The target is barstar, a ribonuclease (barnase) inhibitor from Bacteroidota.

Target sequence: MEKQITIDGNRITSITSFYEEINRVFMTGEDWQLGNSLDAFNDLLYGGFGAIKSDEPVTLLWHNMDKSRQALGHAATRQYYEEKLLPESPFNKEHFREKLDELDRGEGQTYFDILLEIIADHPNIRLRPADE

Starting nanobody, numbered sequentially along the chain: QVQLVESGGGLVQAGGSLKVSCAASGRTSNIWLMAWFRQAPGKEREFVSGINLFGRTRYADSVKGRFTISRDNTKNTVSLQMDSLKPEDTAVYYCAASSEVGVIYTDERDYDYWGQGTQVTVSS

Co-folded model of the target and the binder:
Amino acid sequence: MEKQITIDGNRITSITSFYEEINRVFMTGEDWQLGNSLDAFNDLLYGGFGAIKSDEPVTLLWHNMDKSRQALGHAATRQYYEEKLLPESPFNKEHFREKLDELDRGEGQTYFDILLEIIADHPNIRLRPADE
Amino acid sequence: QVQLVESGGGLVQAGGSLKVSCAASGRTSNIWLMAWFRQAPGKEREFVSGINLFGRTRYADSVKGRFTISRDNTKNTVSLQMDSLKPEDTAVYYCAASSEVGVIYTDERDYDYWGQGTQVTVSS
């Protein structure tokens, strides 16, 4: 029997609220919160903490996924890269400059696209849009 | 809600090349995965190649190095360039699609939408 976990896209209006929803859904049984990063989200999907056991088969149902695609779309992604490029930022600015340029040319992935690609790299996870 | 229409099948001599294409219409915004399957007479339908929304590809071992799958997301089309064709490549080629996000599936049961098929015949 395959576990189903529902992500409520109605709660997702920004990158920050995406991680709030992920923590609400996956981390209820933990006494700590998942960090707001792509690496943390990737680690979550391997399982072994939170709602997913190690390599457990899981179907993710993403309600109102089109709204999430829009909320984590071009504008949000552009802002994300701009924040990485701030003078006080410790991140590799050449890398994020390249990503921002790709996005502005229409060749880059949105933040939503990156999340989907992460999900697709985990064979134990299937994602289904819900209420389409 | 999604319709898939294949084109480009035909007759070709062994060693030749052929390109089949598949156009998707209808509610295409959630098509994650597109793939080609084939079925030779008397055999089960088998996976040939798949490609996801971001261009990652997978090939059956029997076609790797000879076939190239490509996808145009603006036209919602997938194509399969078939080079160095052999008589054993003779089959009906089917376009398939899935809105489910995951690995590139090789099991036909993981695909939600199917085209009608196009015949490819490779003569010796």

All structures and effects described here were predicted rather than measured, and real binding may differ.

The first mutant, V101T with Y105F, was strongly disfavored by the calculation. In the nanobody's CDR3, V101 had rested against target strand residue L127 and shared a backbone hydrogen bond with it, while Y105 lay against target R126. The mutant could not be placed reliably, so neither the added hydroxyl nor the removed one could be singled out.

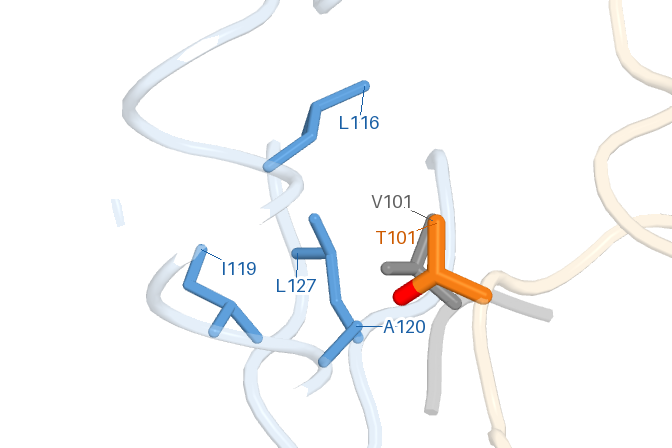
Nanobody swap V101T overlaid on the earlier pose near L116, I119, A120 and L127, with the old side chain gray, the new one orange and target residues blue. Only one of the repeated predictions is pictured each time, with dashes for its possible hydrogen bonds; the text goes by what most predictions agree on, which may be fewer bonds.

R27N, N30L, F54L and R56L made binding much less likely, by the model, and left the pose uncertain. CDR1 residues R27 and N30 had only grazed the target. In CDR2, however, F54 had covered target helix residues D113, L116 and E117, and R56 had formed salt bridges with E117 and D121. Leucines supply neither the ring nor the charge.

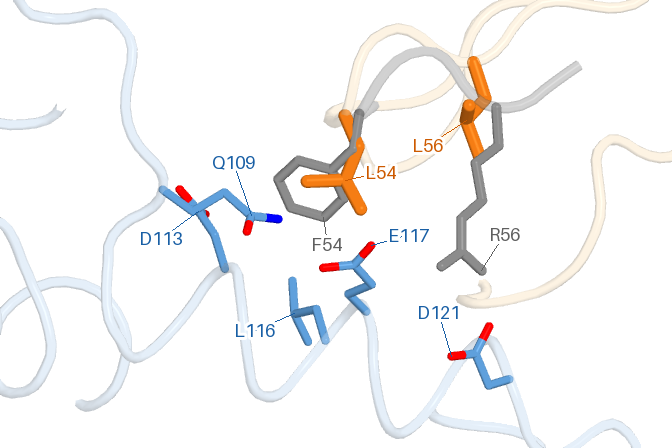
F54L and R56L near target D113, L116, E117 and D121.

With R27I, R56N, E100G and Y105F, the modelled interaction got far weaker, and no dependable pose emerged. The swaps removed the charges behind two sets of salt bridges: R56 with target E117 and D121, and CDR3's E100 with target R126 and R128. Glycine may also have loosened the loop.

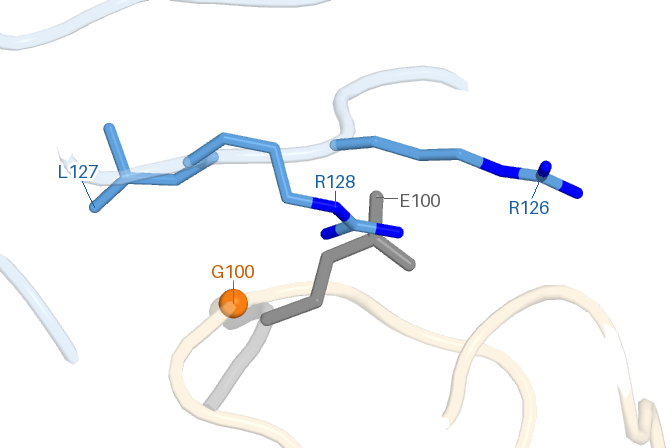
E100G beside target R126, L127 and R128.

L53F with E100I was strongly favored and became the working design. CDR2 position 53 made no consistent contact before or after. I100 gave up glutamate's salt bridges and lay against target R126 and R128, plausibly using the nonpolar stems of those arginines. Nanobody V101 also reached target L116, and F54 traded target D113 for A120. The contacts point to I100, although it was not tested alone.

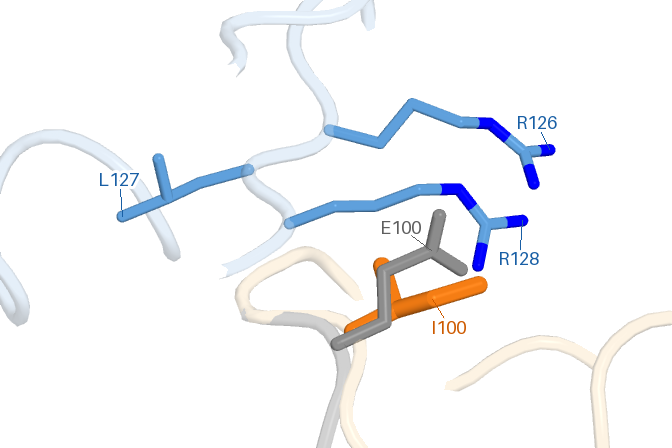
E100I beside target R126, L127 and R128.

The CDR3 pair S99V and V103H was computed to be very unfavorable. V99 made fuller contact with target P129 than serine had, and H103 kept valine's contact with the target's loop residue P123. Elsewhere, nanobody W32 moved from target M65 to A120, F54 moved from A120 to D113, and D112 gained a salt bridge with target R128. These shifts do not readily explain so large a loss.

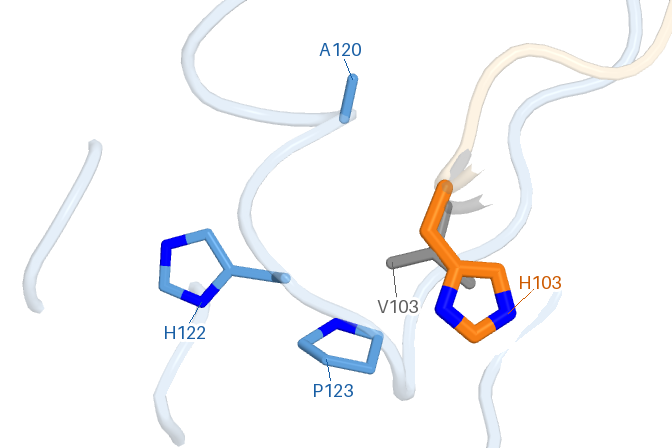
V103H near target A120, H122 and P123.

Combining R27M, S29G, R56L and Y105H weakened the modelled interaction greatly and left no trustworthy pose. In the working design, R27 formed salt bridges with target D66 and D131, so both it and R56 lost charges that had matched acidic partners. S29 had only brushed target R69, and Y105 had rested on R126.

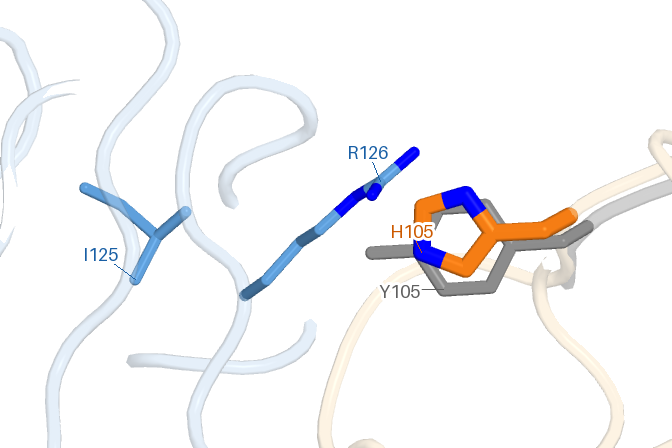
Y105H beside target I125 and R126.

R27K with R56Y was disfavored. K27 kept the salt bridge to target D131 but not to D66, and Y56 offered a hydrogen bond to target E117 in place of salt bridges to E117 and D121. Nanobody F54 slid from target L116 and A120 toward D113, and W32 exchanged M65 for A120. Poorer charge pairing and less cover for L116 may both have mattered.

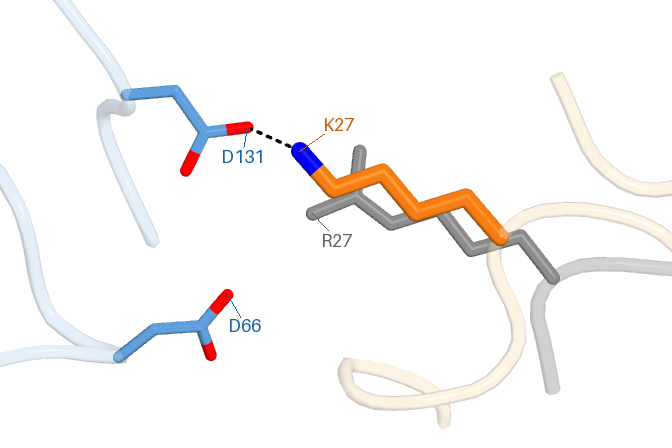
R27K near target D66 and D131.

The model rated N30S, F54M, V101S and Y105Q much less likely to bind and could not settle on a pose. V101 had nestled among target L116, A120 and L127, a nonpolar site that probably suits serine poorly. The rings of F54 and Y105 disappeared too, whereas N30 had only skimmed target P129.

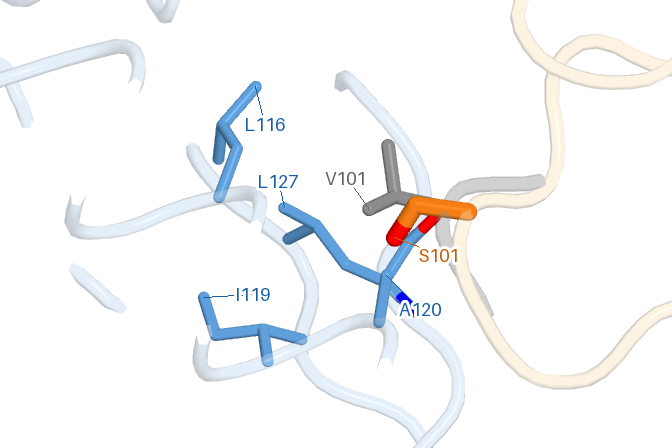
V101S overlaid on the earlier pose near target L116, I119, A120 and L127.

R27I, F54K, I100E and V103I were heavily disfavored, with no reliable placement. Lysine put a charge where F54 had covered target L116, E117 and A120, and position 27 lost its charge. Glutamate at 100 undid part of the earlier gain's pair of swaps, while I103 added bulk where valine had met target P123.

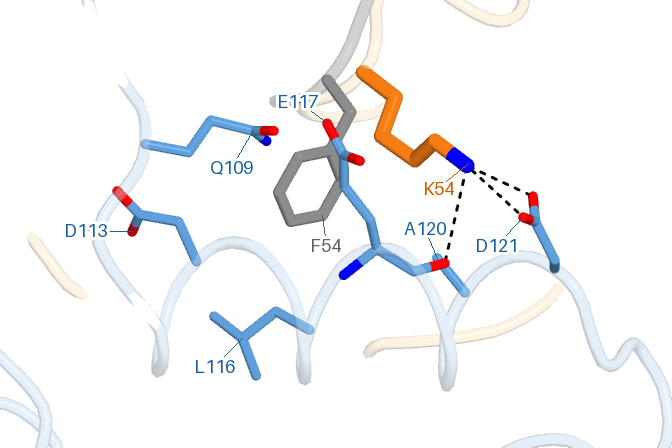
F54K near target L116, E117 and A120.

For W32D, N52F, V103M and Y105V, the calculation was very unfavorable and the pose unresolved. CDR1's W32 had leaned on target M65 and L116, hydrophobic partners ill suited to aspartate. A bulky ring also replaced CDR2's N52 at the edge of target A120, and the side chains facing P123 and R126 changed shape.

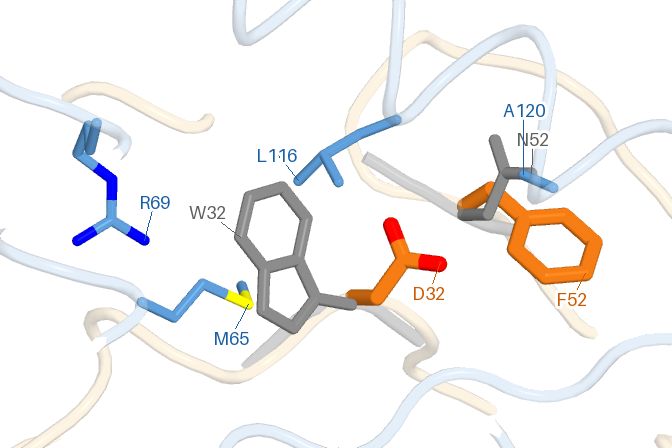
W32D and N52F overlaid on the earlier pose near target M65, R69, L116 and A120.

F54I with R56M made the modelled interaction far weaker. No dependable pose remained, even though only CDR2 had changed. This suggests that hydrophobicity alone could not replace the ring over target L116 and A120, the charge beside E117 and D121, or both.

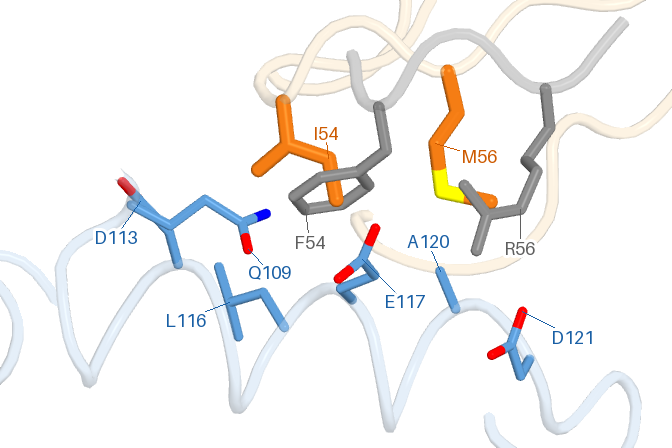
F54I and R56M near target L116, E117, A120 and D121.

G102H and V103A left the nanobody much less likely to bind, by the model, and without a clear pose. CDR3's G102 had sat just within reach of target A120 and I125, where histidine may not fit. Alanine also shortened the side chain that had met target P123.

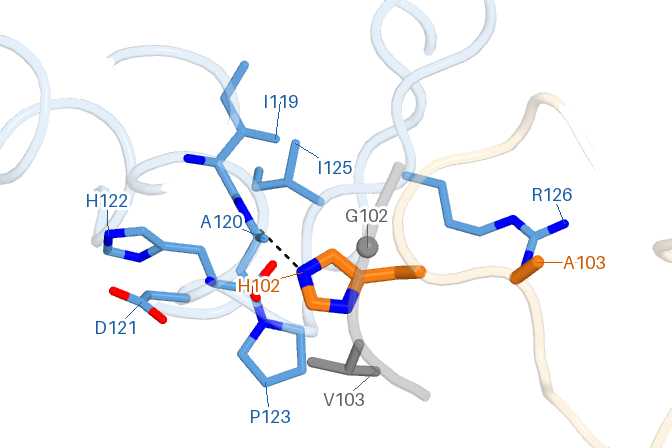
G102H and V103A near target A120, P123 and I125.

The calculation strongly disfavored F54K, S99A, I100V and Y105R, giving no credible placement. Besides replacing the ring at 54, the swaps trimmed I100 and put a positive charge at 105, facing target R126, where repulsion would be expected. S99 had made only glancing contact with target L127 and P129.

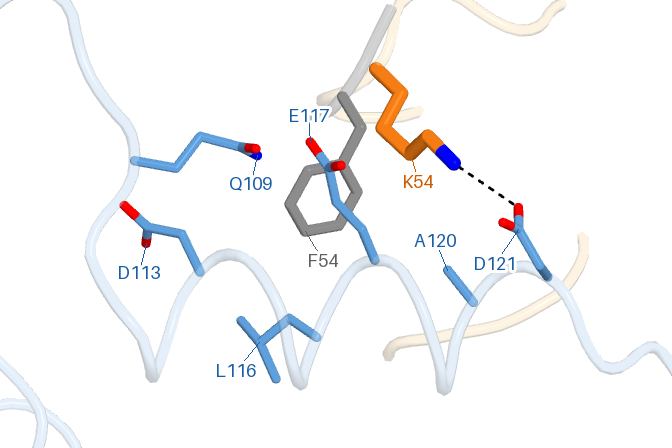
F54K near target D113, L116, E117 and A120.

F54L, R56P, Y105F and D110Q were computed to be highly unfavorable, and the pose was uncertain. The CDR2 ring and charge were removed together again, with proline also constraining the backbone. In CDR3, neutral glutamine could not reproduce the salt bridge between D110 and target R126.

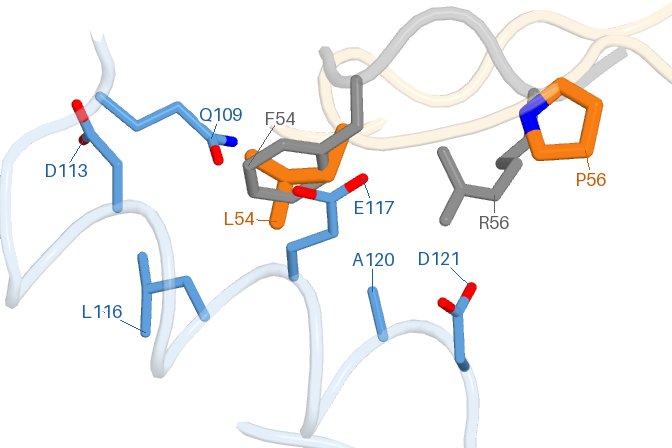
F54L and R56P overlaid on the earlier pose near target L116, E117, A120 and D121.

With W32F and F54W, the modelled interaction got stronger, and this mutant became the working design. F32 still met target M65 and L116, and W54 still covered L116, E117 and A120, although nanobody I100 lost contact with target R126. Both swapped positions stayed aromatic. The exchange of ring sizes may have fitted the helices better, but the contacts alone do not explain the gain.

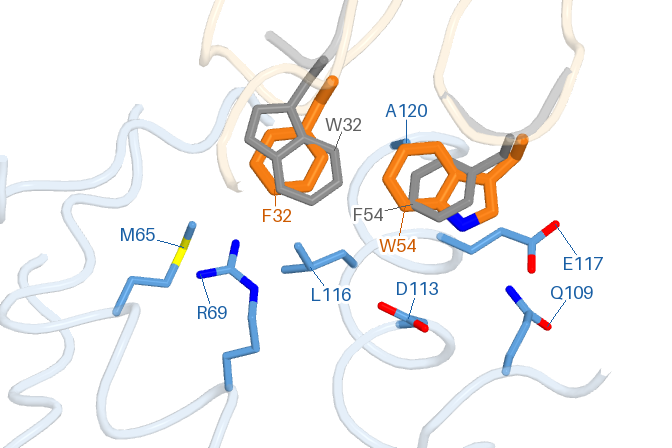
F54W and W32F near target M65, L116, E117 and A120.

S29N, S99E, I104V and R109K were favored and carried into the working design. In CDR1, N29 kept the backbone hydrogen bond that serine now made to target R69 and added a hydrogen bond to D66, plausibly through its longer amide side chain. E99 lay against target P129 as serine had, and CDR3 positions 104 and 109 remained without consistent contacts. Nanobody I100 regained target R126, and D112 formed a salt bridge with R128. No swap could be credited individually.

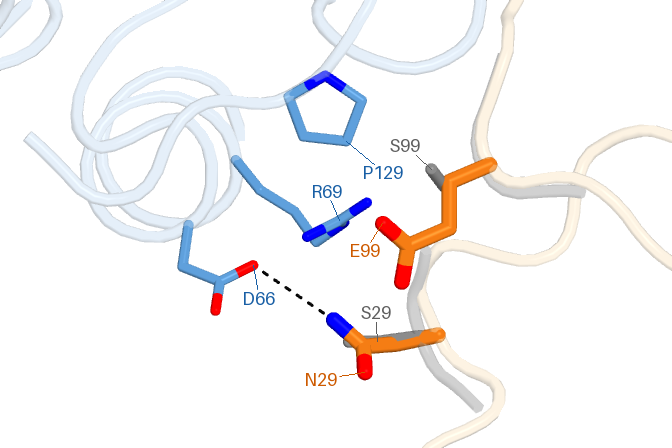
S29N and S99E near target D66, R69 and P129.

F32I, R56Y, Y105H and K109A made binding far less likely, by the model. I32 lost target M65 and L116, Y56 lost E117 and D121, and H105 only grazed R126, while position 109 stayed out of contact. Nanobody N29, N30 and D112 also lost interactions. New salt bridges from R27 to target D66 and from D110 to R128 apparently did not compensate.

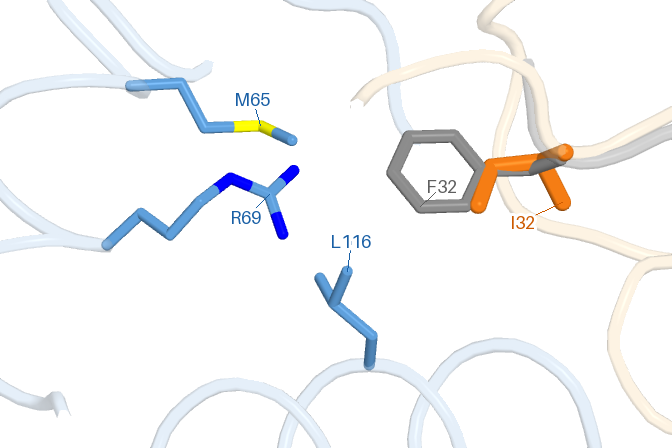
F32I near target M65, R69 and L116.

F32L, N52T, V101I and D112E were strongly disfavored. L32 held target M65 but lost L116, and T52 lost the faint contact with A120. I101 kept the backbone bond to target L127 but no longer met I119, while E112 preserved the salt bridge to R128. Nanobody N29 and N30 lost hydrogen bonds and Y105 left target R126, despite new contacts from R27, F53 and W54. Even conservative swaps seem to have disturbed a close fit.

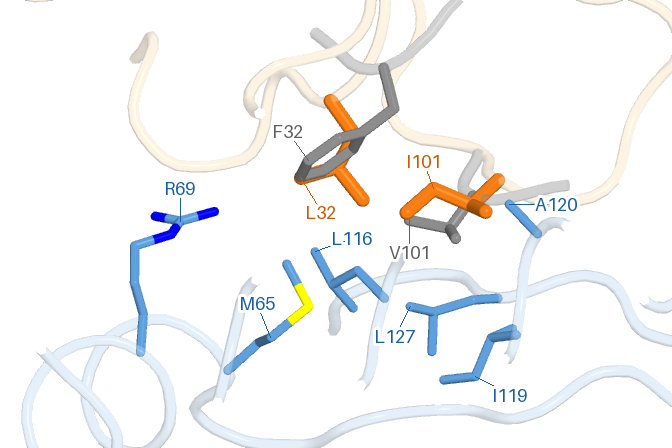
V101I and F32L near target M65, L116, I119, A120 and L127.

The best design carried S29N, W32F, L53F, F54W, S99E, E100I, I104V and R109K. It was computed to be far more favorable than the start, with a confidently predicted interface.

Final sequence: QVQLVESGGGLVQAGGSLKVSCAASGRTNNIFLMAWFRQAPGKEREFVSGINFWGRTRYADSVKGRFTISRDNTKNTVSLQMDSLKPEDTAVYYCAASEIVGVVYTDEKDYDYWGQGTQVTVSS

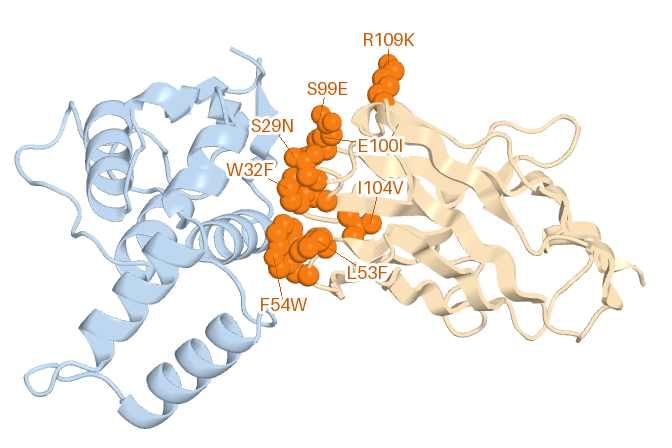
The final complex, with the target pale blue, the nanobody pale orange and side chains that differ from the start as orange spheres.

The predictions favor a binder that covers the target's hydrophobic patch and pairs with the charges around it. They favor aromatic rings at nanobody positions 32 and 54, best as F32 against target M65 and L116 and W54 over L116, E117 and A120. R56 supplies the positive partner for target E117 and D121, and N29 and N30 supply hydrogen bonds to D66 and R69.

In CDR3, the favored arrangement has a compact valine at 101 among target L116, I119, A120 and L127, with its backbone bonded to L127. Glycine at 102 and valine at 103 follow, the latter against target P123. Target R126 and R128 are met by nonpolar contact from I100, the ring of Y105 at R126, and salt bridges from D110 and D112.

The calculation disfavored every mutant that removed a ring at 32 or 54 or replaced R56, V101, G102, V103 or Y105. Those swaps are the ones to avoid, though each came with others and its individual cost remains uncertain.